Client: A glutamate sits on a target loop, flanked by nonpolar residues. The target is a MIP18 family-like domain-containing protein from the Patescibacteria group: MAKINIKQIKEKLTEVLDPELNISIVDLGLIYETKQLKNYKISILMTLTSMGCPLISTIEQEIKNKLGELGIPENKIEVKLTFDPPWTMDMMSKRAKAMLGI

My starting nanobody, numbered sequentially, is: QVQLVESGGGLVQPGGSLRLSCAASGFTLRRYHLYWVRQAPGKGPEWLSHMPAFRDSAKYTDSVKGRFTISRDNAKNTLYLQMNSLKPDDTAVYYCVARGLGAGGEYYWGQGTQVTVSS

In silico complex, binder last:
């Protein structure tokens, strides 16, 4: 089994888009941390700008689908939600800000 | 506390106009995907109009194109739906809806405001 490095995982995450903006969740600053753990497990720490009771099931499934294209099984992918620190517009990449005109 | 509060509904004659307001508190509307949705009696929800986060562009369903206009006032943190040339078929409860950034996520709904178009 070929070993997949963190750089490949981070690059693949750029293919997960906000469907309304066509801007990746990486460029929007929603991915706080990407780690490779023991036994080829991948841990992704992310945030949402949701209101109320945030559920990550849809975005989690899309992340798992994209990383699956690298051959990573869904049971090896953990997506965790945090609001610490709270998301701010400054977390968006320079490219995302340019695309939004801000 | 996060709130979306719709207002401006009421009884209006066919051909009339109304402007619906959706005041947001506890969050900044500009940073959210925004929608107007209506639900007529005995029907499922109809997604009328959409304004993406950070942008001033708007999309409309065919049934309201040319008659309805979505707009956002960032200073007042308020979303509007200007409804012109109203028809009896426009009778429904109208909801302001917001969703955060990303792929998917939950839609947050206001309580709705009733619009009744009747001669």
């Amino acid at each position: 089994m070929a070993k997949i490095n963190i750089k490949q995982i981070k690059e693949k995450l750029t293919e997960v888009l906000d469907p309304e903006l066509n801007i990746s969740i990486v460029d929007l600053g929603l991915i706080y941390e990407t780690k490779q753990l023991k036994n080829y497990k991948i841990s992704i720490l992310m945030t949402l700008t949701s209101m109320g009771c945030p559920l990550i099931s849809t975005i989690e499934q899309e992340i798992k689908n994209k990383l699956g294209e690298l051959g990573i099984p869904e049971n090896k992918i953990e997506v965790k939600l945090t609001f610490d620190p709270p998301w701010t517009m400054d977390m968006m990449s320079k490219r995302a800000k340019a695309m939004l005109g801000i | 506390q996060v709130q979306l509060v719709e207002s401006g509904g009421g009884l209006v004659q066919p051909g009339g106009s109304l402007r619906l307001s959706c005041a947001a508190s506890g969050f900044t509307l500009r940073r959210y995907h925004l929608y107007w949705v209506r639900q007529a009696p005995g029907k499922g929800p109809e997604w009328l109009s959409h304004m993406p986060a950070f942008r001033d562009s708007a999309k409309y369903t065919d049934s309201v194109k040319g008659r309805f206009t979505i707009s956002r006032d960032n200073a007042k943190n308020t979303l509007y739906l200007q409804m012109n040339s109203l028809k009896p078929d426009d009778t429904a409860v109208y909801y302001c809806v917001a969703r955060g950034l990303g792929a998917g996520g939950e839609y947050y709904w206001g309580q709705g405001t009733q619009v009744t178009v009747s001669s």

How do they meet?

Consultant: All structures and binding outcomes here are computed, not measured. That glutamate, the target's E20, touches binder H33, Y35 and H50. Binder V2, F27, Y32 and Y108 surround the target's M51, while F54 rests on its M89, L100 and I102.

Client: Does Y32F in CDR1 impair predicted binding?

Consultant: No, it is left about the same. The ring still lies against the target's T49 and M51, and the lost hydrogen bond to T49's backbone seems dispensable here. The starting design remains the current lead.

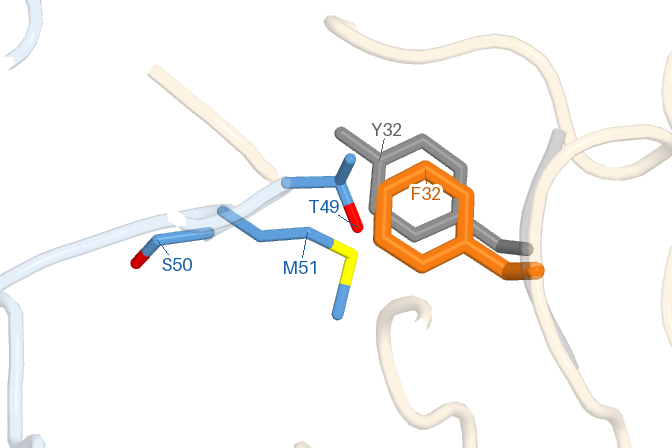
Y32F beside target T49, S50 and M51, with the old side chain gray, the new one orange and the target blue. Here and below, any dashes link polar atoms that lie close in one sampled model; a bond that most other predictions lack is treated as absent in the text.

Client: Would the binder be expected to bind better or worse after Y32F+E106L?

Consultant: Much worse, with no reliable placement on the target. E106 in CDR3 normally touches the target's L55. Since Y32F alone is neutral, suspicion falls on E106L or the pairing.

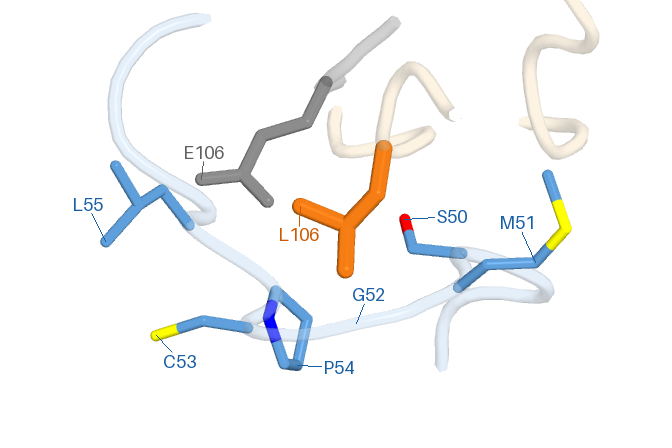
E106L near target C53, P54 and L55, overlaid on the earlier pose.

Client: Summarise the predicted consequence of A53P+E106L.

Consultant: Greatly reduced binding, and no dependable pose. A53 in CDR2 only grazes the target's L21. Proline could strain that loop, but E106L is present again, so the blame is unresolved. Neither is kept.

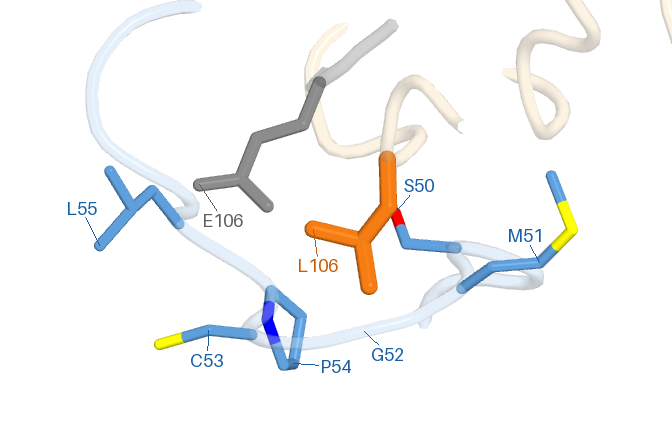
E106L near target G52 to L55, superimposed on the earlier pose.

Client: Is F27L+F54W predicted to bind less or more avidly than the current lead?

Consultant: Far less avidly, and the pose becomes uncertain. F27 in CDR1 covers the target's M51, and F54 in CDR2 fits its M89, L100 and I102. Tryptophan may be too bulky for that patch, though the mutations cannot be separated.

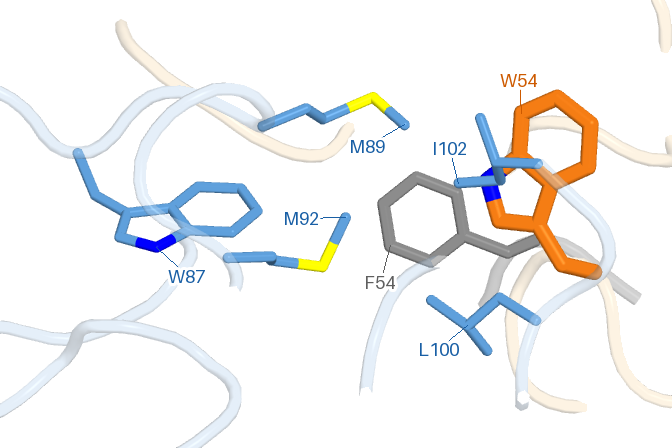
F54W among target M89, M92, L100 and I102.

Client: Is F27T tolerated without loss of predicted affinity?

Consultant: Yes, and it even improves. Threonine only brushes the target's M51, but binder L4 and A98 now reach it. Removing the ring may let the methionine settle closer to the nanobody's body. This comes despite binder Y32 losing its hydrogen bond and packing with target T49, and E106 leaving target L55. This design becomes the current lead.

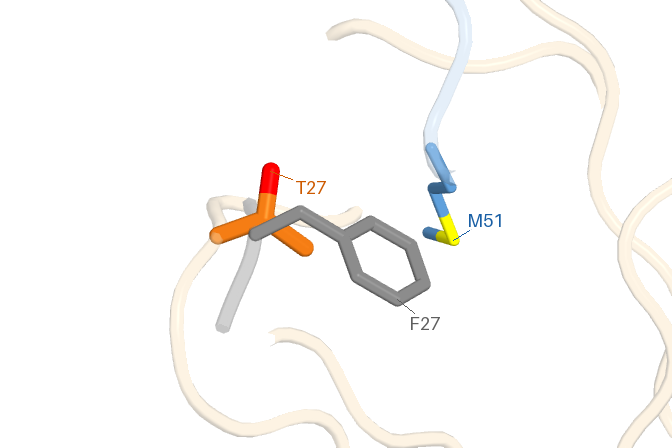
F27T beside target M51.

Client: What would you anticipate from adding L29V+A103L?

Consultant: A predicted improvement. In CDR3, A103 touches only the target's E62, whereas leucine also reaches T58 and I59, plausibly covering more nonpolar surface on that helix. In CDR1, position 29 gives up a faint contact with target M51. Binder R30 gains target M89, and E106 regains L55. The credit cannot be divided, and both join F27T in the current lead.

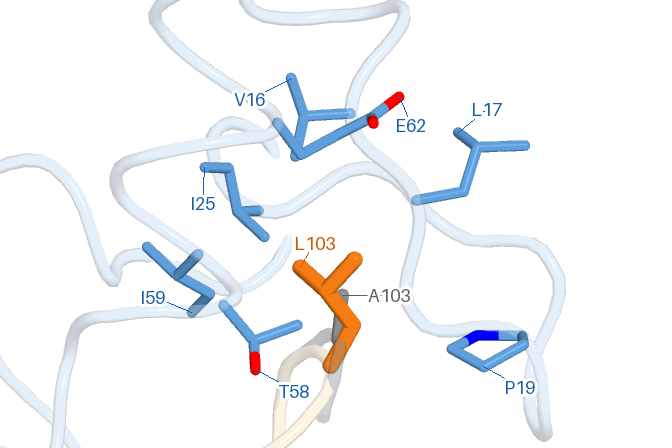
A103L near target T58, I59 and E62.

Client: Does Y32F impair predicted binding in this background?

Consultant: Yes, severely. The ring moves from the target's M51 to S50. Binder V2 and L4 lose M51 and R30 loses M89, despite new backbone hydrogen bonds from binder R31 and E106. The current lead shows no Y32 hydrogen bond to the target, so the contacts leave the hydroxyl's role unclear. A neutral swap need not stay neutral as a design changes.

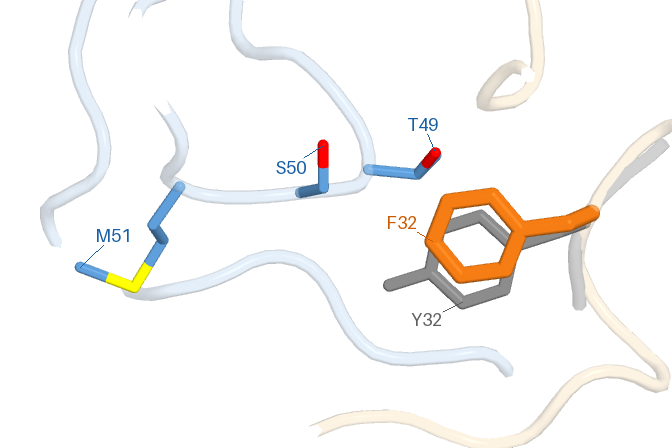
Y32F next to target T49, S50 and M51.

Client: Would E106L alone be expected to bind better or worse?

Consultant: Far worse, without a credible pose. Leucine might seem a natural partner for the target's L55, which E106 touches. Perhaps the glutamate's charge helps shape CDR3, but the contacts do not show why it matters.

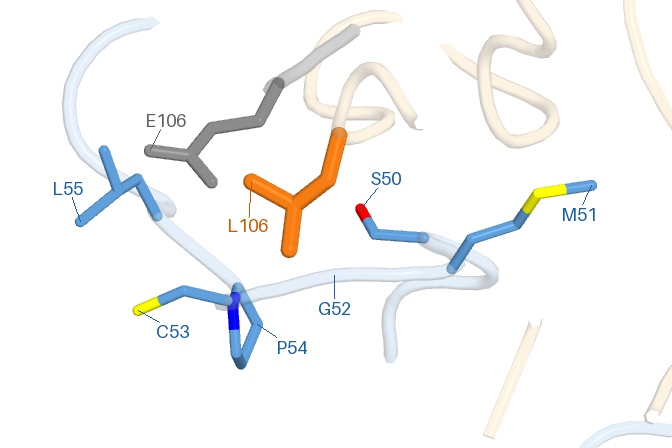
E106L by target P54 and L55, laid over the earlier pose.

Client: Summarise the modelled effect of L103V.

Consultant: Sharply reduced binding. Valine keeps the target's I59 but loses T58 and E62, while binder V2, L4 and Y32 all leave target M51. Leucine's extra reach probably helps hold the whole binder in position, so it stays.

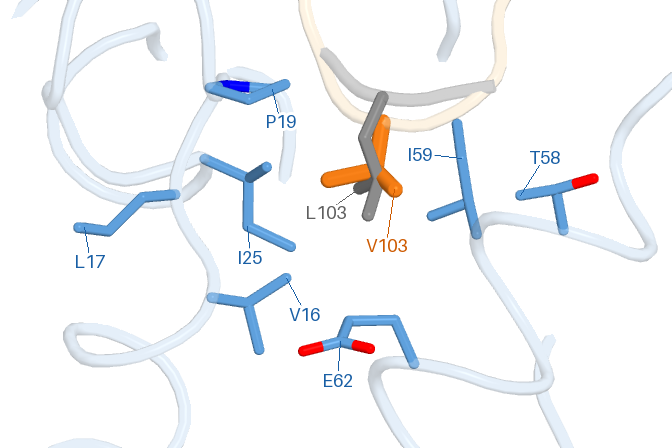
L103V facing target T58, I59 and E62.

Client: Is A53P+G105S predicted to bind less or more avidly?

Consultant: Much less avidly, with no trustworthy pose. Binder A53 skims the target's L21 and L100, and G105 in CDR3 skims L55. Both mutations restrict backbone freedom, so either could distort its loop.

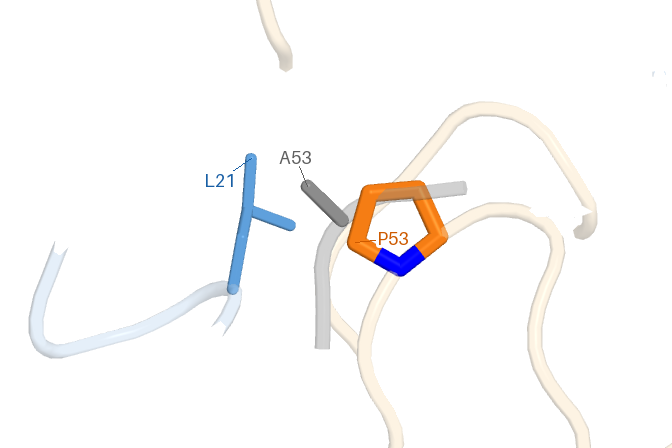
A53P beside target L21.

Client: Is Y32F+L103V tolerated without loss of predicted affinity?

Consultant: No, the loss is large, as with each alone on the current lead. Binder F32 shifts from the target's M51 to S50, and V103 holds only E62 of leucine's three partners. New hydrogen bonds, from binder R31 to target T49's backbone and Y108 to S50, apparently cannot replace the lost packing.

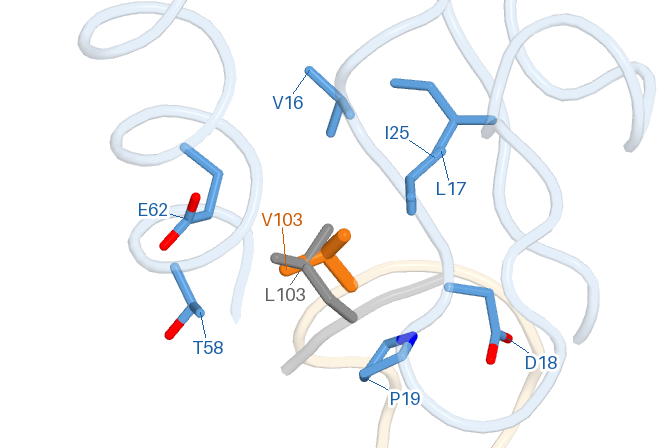
L103V near target T58 and E62.

Client: What would you anticipate from Y32F+G105S?

Consultant: A steep predicted decline. Binder F32 again trades the target's M51 for S50, V2 and L4 lose M51, and position 105 drifts from grazing target L55 to grazing L48. Y32F alone already does comparable harm, so this says little about serine.

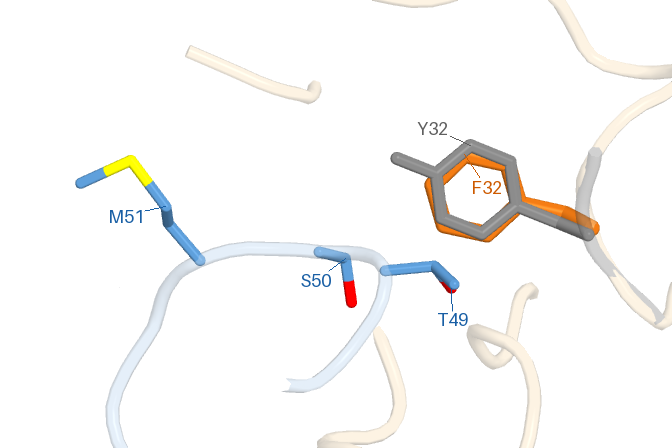
Y32F alongside target S50 and M51.

Client: Does Y35R+R99I impair predicted binding?

Consultant: Yes, heavily, and no firm pose emerges. In the current lead, Y35 in CDR1 hydrogen-bonds to the target's E20, and R99 in CDR3 forms a salt bridge with it. Isoleucine can do neither, and an arginine at 35 may be badly placed to compensate. Their separate costs are unknown.

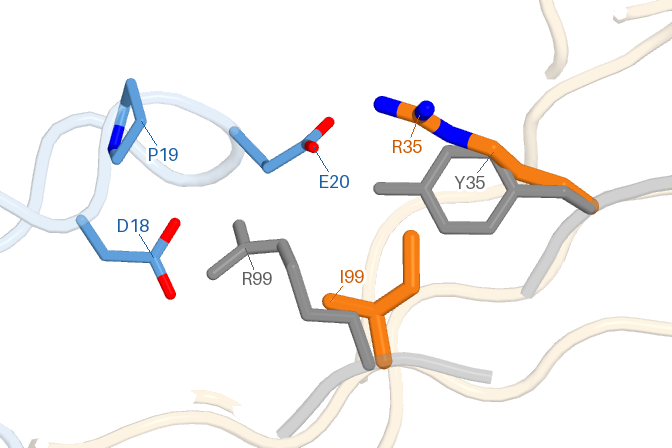
Y35R+R99I around target D18, P19 and E20, overlaid on the earlier pose.

Client: Would A53P by itself be expected to bind better or worse?

Consultant: Much worse, with the placement unresolved. Alanine's light contacts with the target's L21 and L100 hardly explain that. More likely, proline disturbs the turn that presents binder F54 and R55.

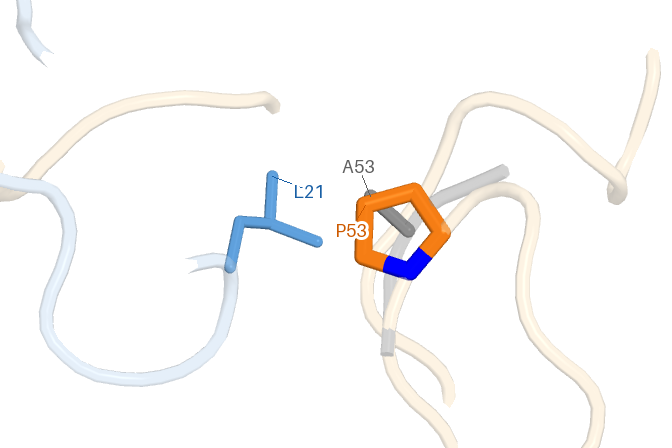
A53P next to target L21.

Client: Summarise the computed consequence of G104P.

Consultant: Strongly reduced binding, and no convincing pose. Binder G104 scarcely meets the target's T58, but it directly follows L103. Glycine can adopt backbone angles forbidden to proline, and CDR3 may need them here.

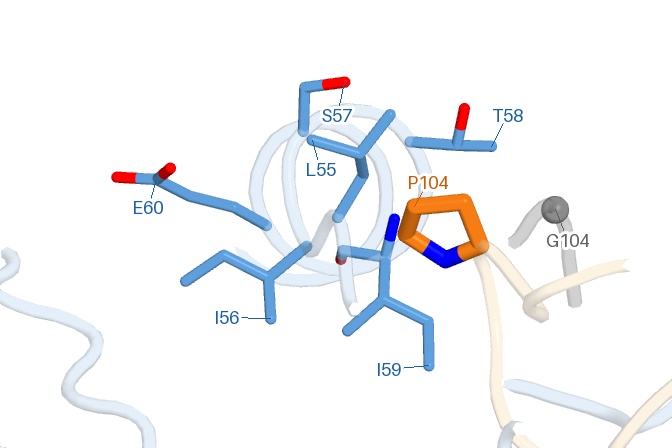
G104P near target T58 and I59, superimposed on the earlier pose.

Client: Is P52F predicted to bind less or more avidly?

Consultant: Far less avidly, without a settled pose. P52 in CDR2 lies lightly against the target's E20 and L21. A large ring could crowd them, or the loop may depend on this proline for its shape.

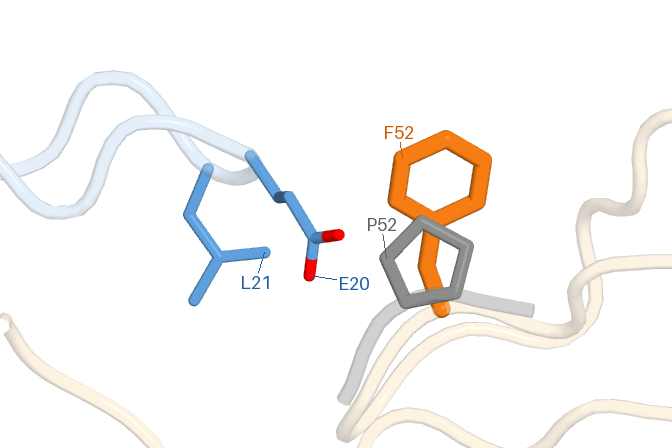
P52F beside target E20 and L21.

Client: Is T27E tolerated without loss of predicted affinity?

Consultant: No, it drops substantially. Threonine's faint contact with the target's M51 disappears, and glutamate finds no steady partner. Binder V2 and L4 lose M51 and R30 loses M89, while R31 and L101 gain contacts with target T49. A charge probably suits the methionine's nonpolar surroundings poorly.

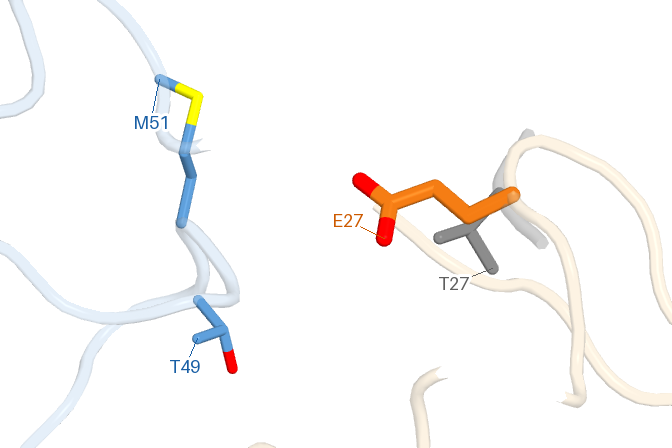
T27E near target T49 and M51.

Client: What would you anticipate from A53P+E106L on the current lead?

Consultant: A large predicted decline, again with no reliable pose. The mutations alter binder positions facing the target's L21, L100 and L55. Each is damaging alone, and neither rescues the other.

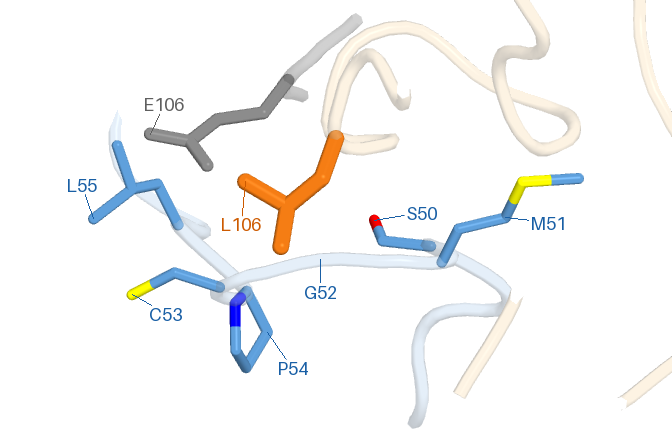
E106L near target C53, P54 and L55, laid over the earlier pose.

Client: Which design is best overall?

Consultant: F27T+L29V+A103L, predicted to bind far better than the start, with moderate confidence in its interface: QVQLVESGGGLVQPGGSLRLSCAASGTTVRRYHLYWVRQAPGKGPEWLSHMPAFRDSAKYTDSVKGRFTISRDNAKNTLYLQMNSLKPDDTAVYYCVARGLGLGGEYYWGQGTQVTVSS

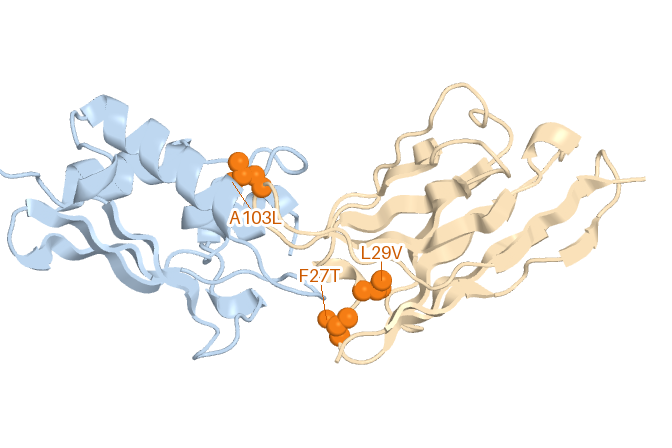
The final complex, with the target pale blue, the binder pale orange and the mutated side chains as orange spheres.

Client: What does this target want from a binder?

Consultant: The predictions favor polar partners for its D18 and E20: binder H33 and the G102 backbone for D18, and Y35, H50 and R99 for E20. Around these they favor nonpolar packing, with binder F54 on target M89, M92, L100 and I102, and L101 on L28 and W87. Several of these roles rest on modelled contacts alone.

At the target's M51, they favor a small, uncharged side chain at binder position 27 and tyrosine at 32, with V2, L4, A98 and Y108 completing the enclosure. Against the target's T58, I59 and E62, they favor leucine's reach at 103, and beside its L55, glutamate at 106.

They disfavor glutamate at binder position 27, phenylalanine at 52, proline at 53 or 104, valine at 103, leucine at 106, and replacing Y35 and R99 together. In the best design's background, they also disfavor removing the hydroxyl of Y32.